Target, the large ribosomal subunit protein eL30: MLELGKKIAQAVATGKVIIGTERSLKALKRGQAKLVIVASNCAPEALEDAQHYSRLSGVELRVYEGDNVSLGLACGKPFSVDMLVVLDPGSSNILGTEGRR

Starting design, an 87-residue minibinder: SREFREFFEEVVFFGRAFARMVLGEGLPLEEVERRALEWARKSFEDVEEEQSKMNFSEEEKREFLRRLREFFRELLEEMRRYAREHN

Structure prediction before any mutation:
Amino acid sequence: MLELGKKIAQAVATGKVIIGTERSLKALKRGQAKLVIVASNCAPEALEDAQHYSRLSGVELRVYEGDNVSLGLACGKPFSVDMLVVLDPGSSNILGTEGRR
Amino acid sequence: SREFREFFEEVVFFGRAFARMVLGEGLPLEEVERRALEWARKSFEDVEEEQSKMNFSEEEKREFLRRLREFFRELLEEMRRYAREHN
Repeated sequence: MLELGKKIAQAVATGKVIIGTERSLKALKRGQAKLVIVASNCAPEALEDAQHYSRLSGVELRVYEGDNVSLGLACGKPFSVDMLVVLDPGSSNILGTEGRR
Repeated sequence: SREFREFFEEVVFFGRAFARMVLGEGLPLEEVERRALEWARKSFEDVEEEQSKMNFSEEEKREFLRRLREFFRELLEEMRRYAREHN
């Protein structure tokens, strides 16, 4: 079982997650995100932007261990997902109980 | 339209990927059904939201959802058959 994928599914179900590259970068710029996750095949320009804004905001960036098809499936979406941000983890442990890791 | 066809083919691809993933878990038929119905329900919601960002007419949106409903009906039956034969 993919540990991060299950946490993503739980965060989508019980928390607040923004799906999509443009929407995710907008949330990062606004300081709303608590975590950004990118697919392994995320476009280089989008990845660079996510890295930039996550550094400025102090937000962790994680690279999902699968491509945008796998990430889409983990989100429960019937289409590819390159990038997502977590606003509220809900009942998921996606941010961890000890803080960032 | 081409956008319509491409998006529909993508959604169908993901539905089949989901089915393979669920059936590969060896779940009982009742759980396979529950997972499939929930996926379909969420997919309609997600597709409707995503379509609002696309340049589709209201008629195209309705046709898309009609075809998607037919696809999920067929997919669910295939999943049921597989689960009965292998569980």

The target site consists of a helix bearing Val69, Ser70 and Leu73, a loop running through Gly76, Lys77, Pro78, Phe79 and Ser80, and Arg23 on another helix. The binder meets it with its first two helices. All structures and binding effects here are computed, and none is measured. Each mutant is made from, and compared with, the best design so far, called the template.

In the first mutant, binder Phe14 to Trp is predicted to diminish binding. From helix 1, Phe14 reaches target Val69, Gly72, Leu73 and the loop from Pro78 to Ser80. With Trp, the binder cannot be placed reliably, suggesting that this enclosed spot lacks room for the larger ring.

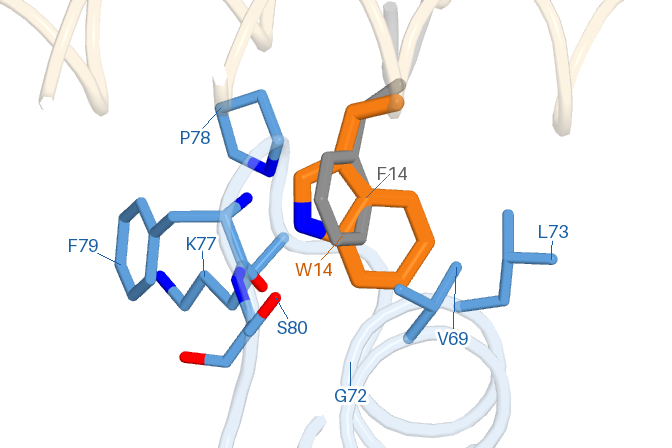
Binder Phe14 to Trp, with the old side chain in gray, the new in orange, and target residues including Val69, Leu73 and Phe79 in blue. Only one of the repeated predictions is pictured each time, with dashes for its possible hydrogen bonds; the description keeps to bonds found in a majority of the models.

Phe14 to Thr together with Met21 to Arg is predicted to boost binding. The smaller Thr14 still meets target Leu73, Pro78 and Phe79, while Arg21 lies against Leu73, where Met had no lasting contact. Less crowding, the added contact or both could be responsible. Both changes enter the template.

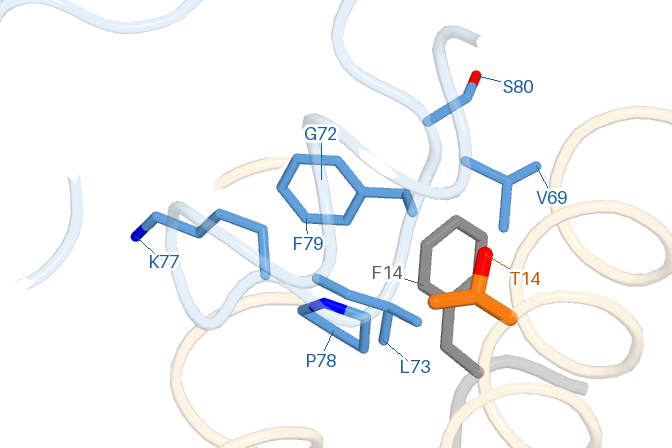
Binder Phe14 to Thr among target Val69, Leu73, Pro78 and Phe79.

Combining Thr14 to Phe, Asp46 to Ser and Ala83 to Val is predicted to destabilize the complex. Phe14 recovers its broad contacts, but on helix 2, Ser46 offers target Lys77 a hydrogen bond in place of a salt bridge. Position 83, on helix 3, engages the target in neither form. The lost charge pair is a plausible cost, though it is not isolated.

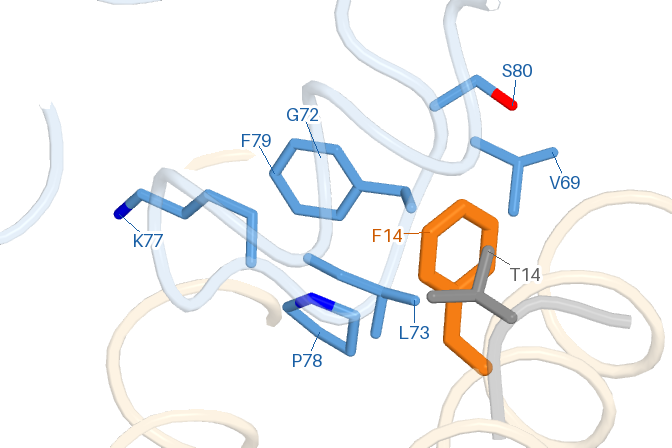
Binder Thr14 to Phe beside target Val69, Leu73, Pro78 and Phe79.

Changing Trp39 to Tyr is predicted to diminish binding. On helix 2, Trp spans target Leu73, Gly76, Lys77 and Pro78, whereas Tyr reaches only Leu73 and Pro78. Binder Arg21 gains a hydrogen bond to target Ser70, but binder Glu10 loses its Phe79 contact and its hydrogen bond to the Ser80 backbone. Thinner coverage of the loop may be the cost in this template.

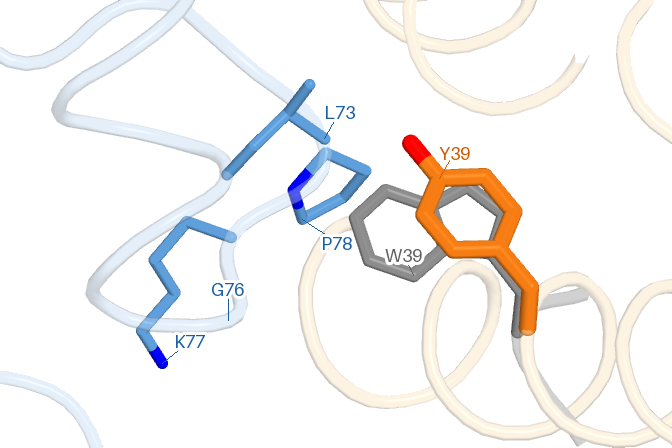
Binder Trp39 to Tyr with target Leu73, Gly76, Lys77 and Pro78.

Val11 to Trp, paired with Thr14 to Phe, is predicted to destabilize the complex greatly. Val11 only grazes target Pro78, which Thr14 also contacts. No dependable binding arrangement emerges, perhaps because rings on adjacent helical turns crowd the same stretch of loop.

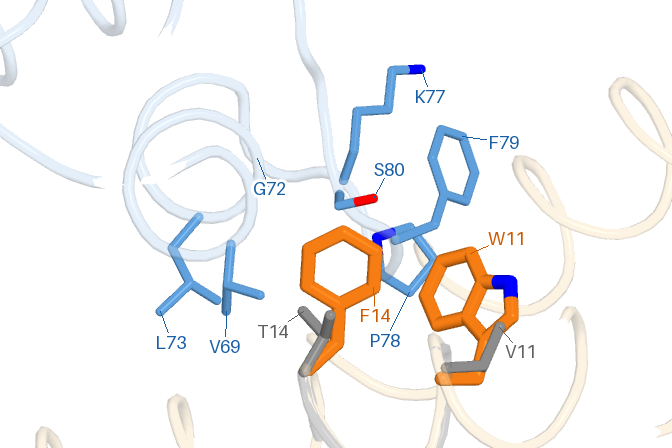
Binder Val11 to Trp and Thr14 to Phe, overlaid on the template's pose, near target Leu73, Pro78 and Phe79.

Lys42 to Ile is predicted to diminish binding. Lys42, on helix 2, sits near the like charge of target Lys77, while Ile just brushes Gly76. Removing a repulsion would ordinarily help, so the contacts do not explain this result.

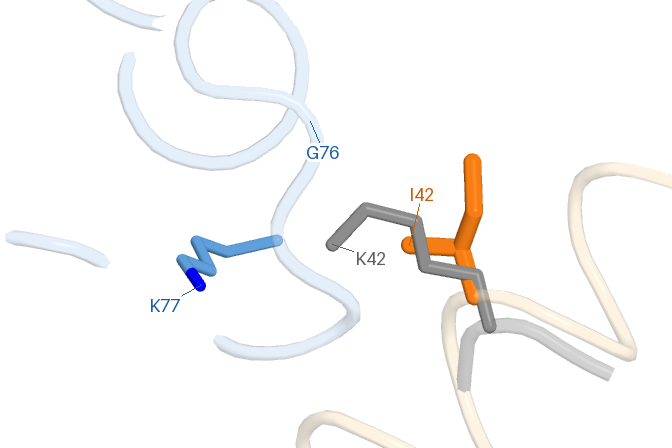
Binder Lys42 to Ile next to target Gly76 and Lys77.

A mutant carrying Glu10 to Thr, Thr14 to Phe and Ser43 to Phe is predicted to diminish binding sharply. In the template, Glu10 hydrogen-bonds to target Ser80, and the small Thr14 and Ser43 both rest against Pro78. The mutant's placement is uncertain. Shorter reach at position 10 and bulk around the proline could each contribute.

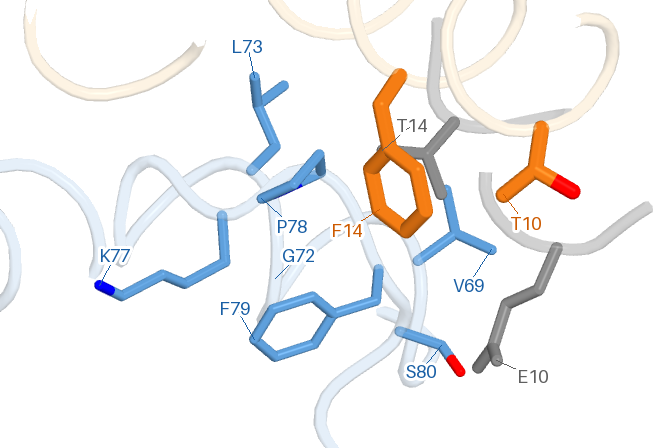
Binder Glu10 to Thr and Thr14 to Phe with target Val69, Leu73 and the loop from Lys77 to Ser80.

Phe7 to Trp is predicted to destabilize the complex severely. Phe7, early in helix 1, makes an aromatic contact with target Phe79, and the mutant yields no trustworthy bound structure. Since Trp is also aromatic, ring size and shape seem to matter here.

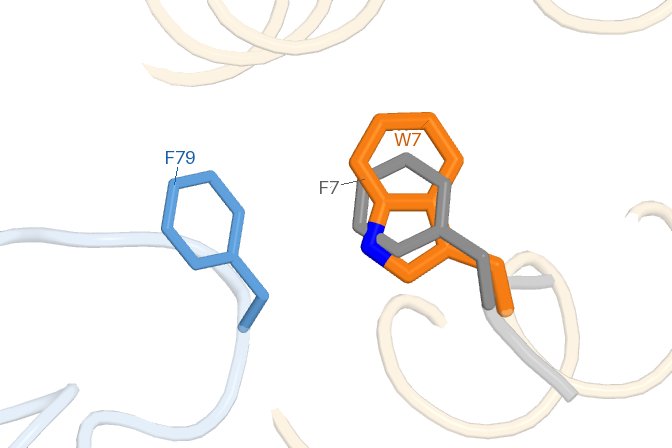
Binder Phe7 to Trp beside target Phe79.

Reversing a charge with Arg21 to Glu is predicted to diminish binding. The shorter Glu scarcely reaches target Leu73, and binder Glu10 loses its hydrogen bond to the backbone of target Ser80. Arginine's long hydrocarbon stem probably suits the leucine better, although charge may also count.

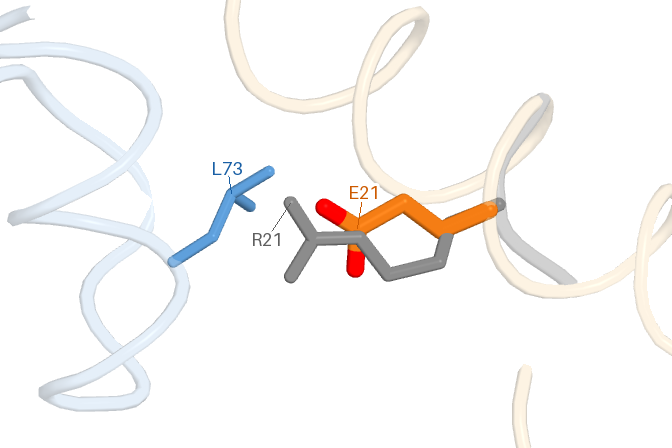
Binder Arg21 to Glu near target Leu73.

Together, Val11 to Leu, Trp39 to Val and Glu50 to Trp are predicted to diminish binding greatly. The template has Val11 at the edge of target Pro78, Trp39 across Leu73 and the loop, and Glu50 against Phe79. The mutant's contacts cannot be assigned with confidence. Valine is unlikely to cover what a ring covers, but any of these changes may share the blame.

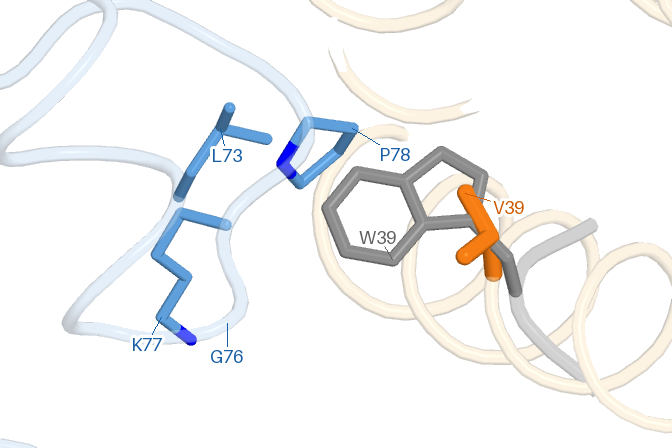
Binder Trp39 to Val, superimposed on the template's pose, with target Leu73, Gly76, Lys77 and Pro78.

Lys53 to Gln leaves predicted binding about the same. The change removes a positive charge on helix 2 near target Arg23, but Gln hardly contacts that residue, and binder Glu10 loses its packing against target Ser80. Relieving this repulsion appears insufficient, and the template keeps Lys53.

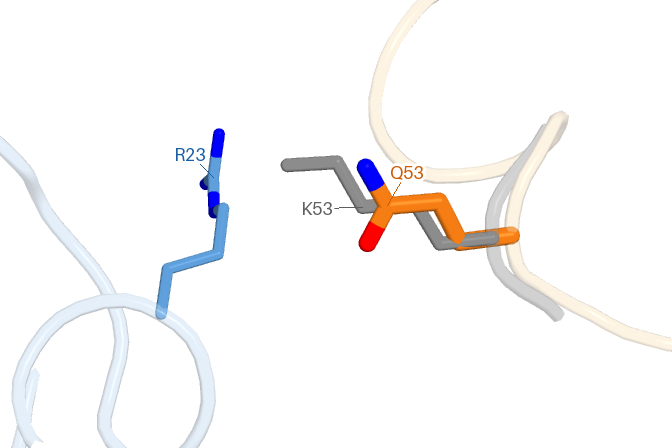
Binder Lys53 to Gln beside target Arg23.

Thr14 to Arg, Trp39 to Tyr and Asp46 to Ser are jointly predicted to destabilize the complex greatly. The original residues all contact target Pro78, and Asp46 pairs with Lys77. No reliable complex is obtained. Plausibly, a long cation fits poorly at position 14, while the other changes loosen the hold on the loop.

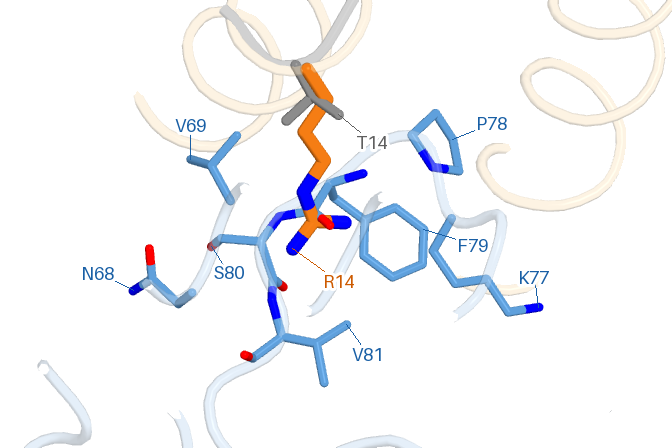
Binder Thr14 to Arg, placed in the template's pose, among target Asn68, Val69 and Lys77 through Val81.

The combination of Ala17 to Leu, Trp39 to Tyr and Lys53 to Tyr is predicted to stabilize the complex. On helix 1, Leu17 settles against the hydrophobic target Val69 and Leu73, which Ala only skimmed. Tyr53 lies against target Arg23, replacing a like charge, and binder Glu50 gains a salt bridge to that arginine. Binder Arg21 and Lys42 add hydrogen bonds to target Ser70 and the Gly76 backbone, respectively.

Tyr39 again gives up target Gly76 and Lys77, while binder Glu10 loses its packing with Phe79 and Ser80 and its bond to the Ser80 backbone. Because Tyr39 alone is unfavorable, the gain probably involves Leu17, Tyr53 or both. All three changes pass into the template.

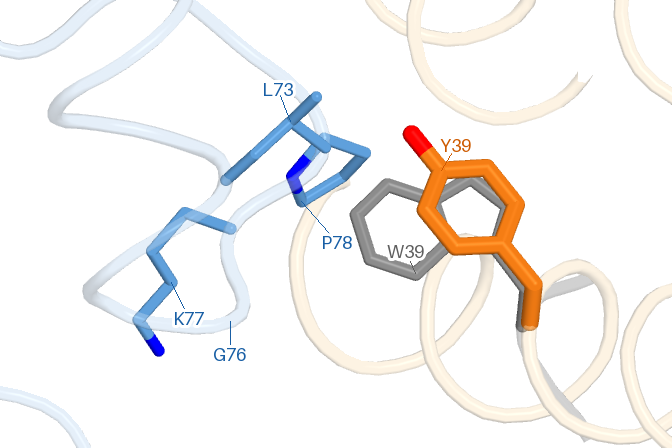
Binder Trp39 to Tyr beside target Leu73 and Gly76 through Pro78.

Thr14 to Trp, with Tyr39 to Ile and Lys42 to Trp, is predicted to diminish binding steeply. Thr14 now contacts target Val69 as well as Leu73, Pro78 and Phe79, Tyr39 covers Leu73 and Pro78, and Lys42 bonds to Gly76. The mutant has no convincing placement, as with Trp14 alone, though the other changes may add to the loss.

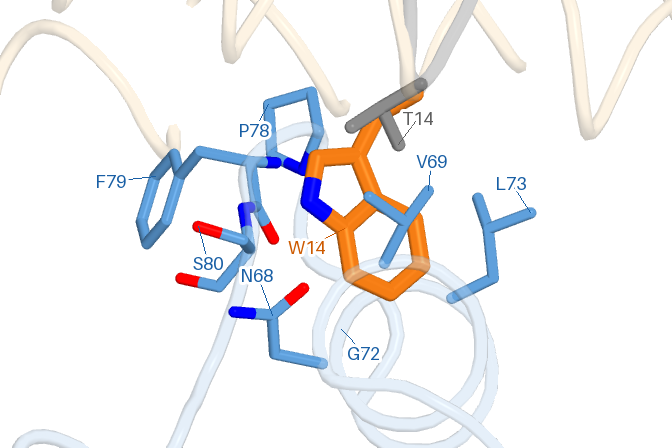
Binder Thr14 to Trp, overlaid on the template's pose, amid target Val69, Leu73, Pro78 and Phe79.

Phe13 to Leu is predicted to boost binding greatly. On helix 1, Phe13 rests against target Val69, whereas Leu makes only glancing contact. Meanwhile, binder Glu10 regains its packing with target Phe79 and Ser80. The smaller side chain may let the helix seat better, though the contacts hardly explain so large a gain. Leu13 joins the template.

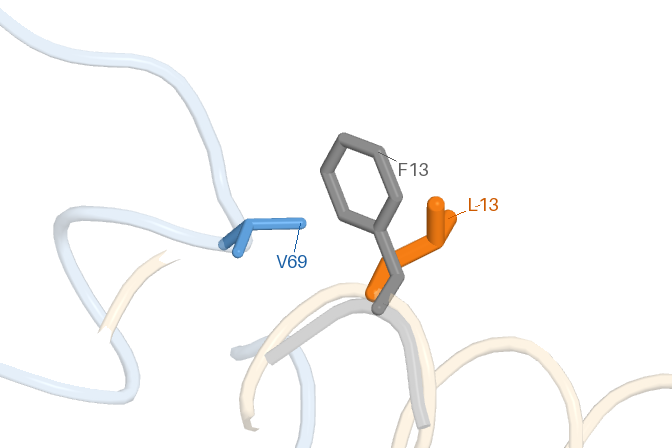
Binder Phe13 to Leu next to target Val69.

Changing Glu10 to Leu is predicted to destabilize the complex severely. Leu still touches target Ser80, but lacks glutamate's hydrogen bond to it and the contact with Phe79. This end of the loop appears to need a polar partner, a role that a hydrocarbon side chain cannot fill.

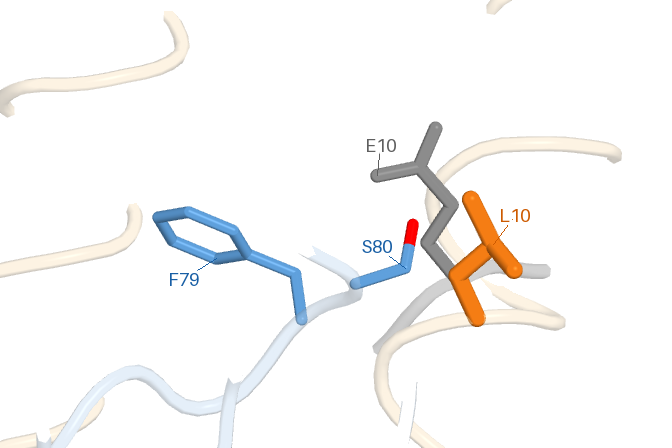
Binder Glu10 to Leu with target Phe79 and Ser80.

A mutant with Thr14 to Trp, Leu17 to Val and Tyr53 to Glu is predicted to diminish binding greatly. In the template, Thr14 sits between the target's helix and loop, Leu17 meets Val69, Ser70 and Leu73, and Tyr53 meets Arg23. Glu could in principle pair with that arginine, but the modelled complex is too uncertain to say. Bulk at position 14 is again a suspect, alongside shorter reach at 17.

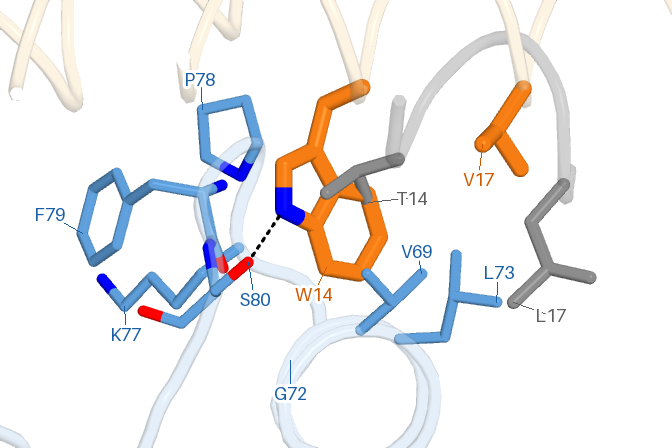
Binder Thr14 to Trp and Leu17 to Val near target Val69, Leu73, Pro78 and Phe79.

Leu13 to Lys, Arg21 to Met and Tyr39 to Asp are together predicted to destabilize the complex greatly. Leu13 borders target Val69, Arg21 engages Ser70 and Leu73, and Tyr39 covers Leu73 and Pro78. The mutant's contacts are unresolved, but Met cannot donate arginine's hydrogen bond, and new charges beside hydrophobic residues are probably costly.

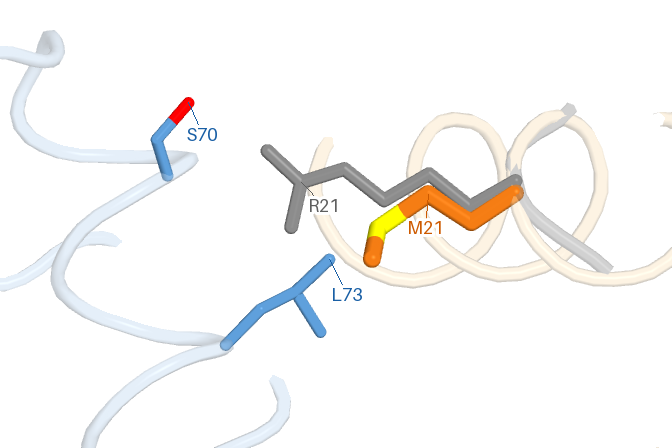
Binder Arg21 to Met, superimposed on the template's pose, with target Ser70 and Leu73.

The best design overall carries Phe13 to Leu, Phe14 to Thr, Ala17 to Leu, Met21 to Arg, Trp39 to Tyr and Lys53 to Tyr. It is predicted to bind far better than the starting design, with a confidently modelled interface.

Final sequence: SREFREFFEEVVLTGRLFARRVLGEGLPLEEVERRALEYARKSFEDVEEEQSYMNFSEEEKREFLRRLREFFRELLEEMRRYAREHN

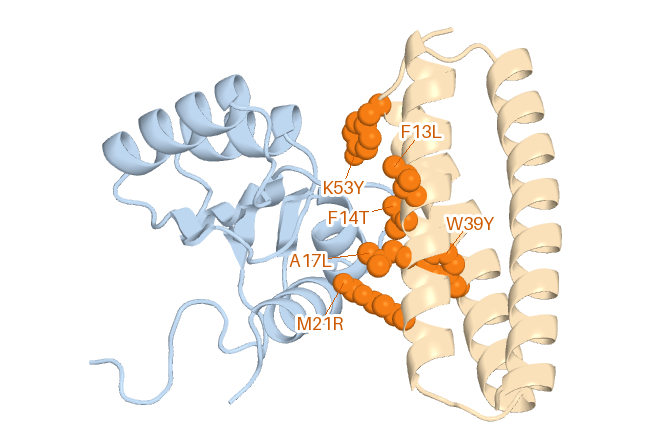
The whole final complex, with the target in pale blue, the binder in pale orange and side chains that differ from the start as orange spheres.

Against eL30, the predictions favor covering target Val69, Leu73, Pro78 and Phe79 without overfilling the site. On binder helix 1, that means Phe7 against Phe79, a compact Thr14 between the target's helix and loop, an aliphatic Leu17 over Val69 and Leu73, and Leu rather than Phe at position 13. Binder Phe18 also contacts Leu73, though it is never varied. Polar groups flank this patch, with binder Glu10 hydrogen-bonding to target Ser80 and the long Arg21 to target Ser70.

On binder helix 2, the favored design keeps an aromatic ring at 39 over target Leu73 and Pro78, Lys42 at the Gly76 backbone and a small Ser43 by Pro78. Its acidic Asp46 and Glu50 pair with target Lys77 and Arg23, and Tyr53 also meets Arg23. Support for Thr14, Leu17, Ser43, Asp46, Glu50 and Tyr53 comes only from combined changes, so these preferences are less certain.

The predictions argue against Trp at binder positions 7 and 14, Leu at 10, Glu at 21 and Ile at 42, and more tentatively against extra bulk at 11 or 43 and loss of the ring at 39. They favor side chains that fit the space available, even when a larger one would touch more of the target.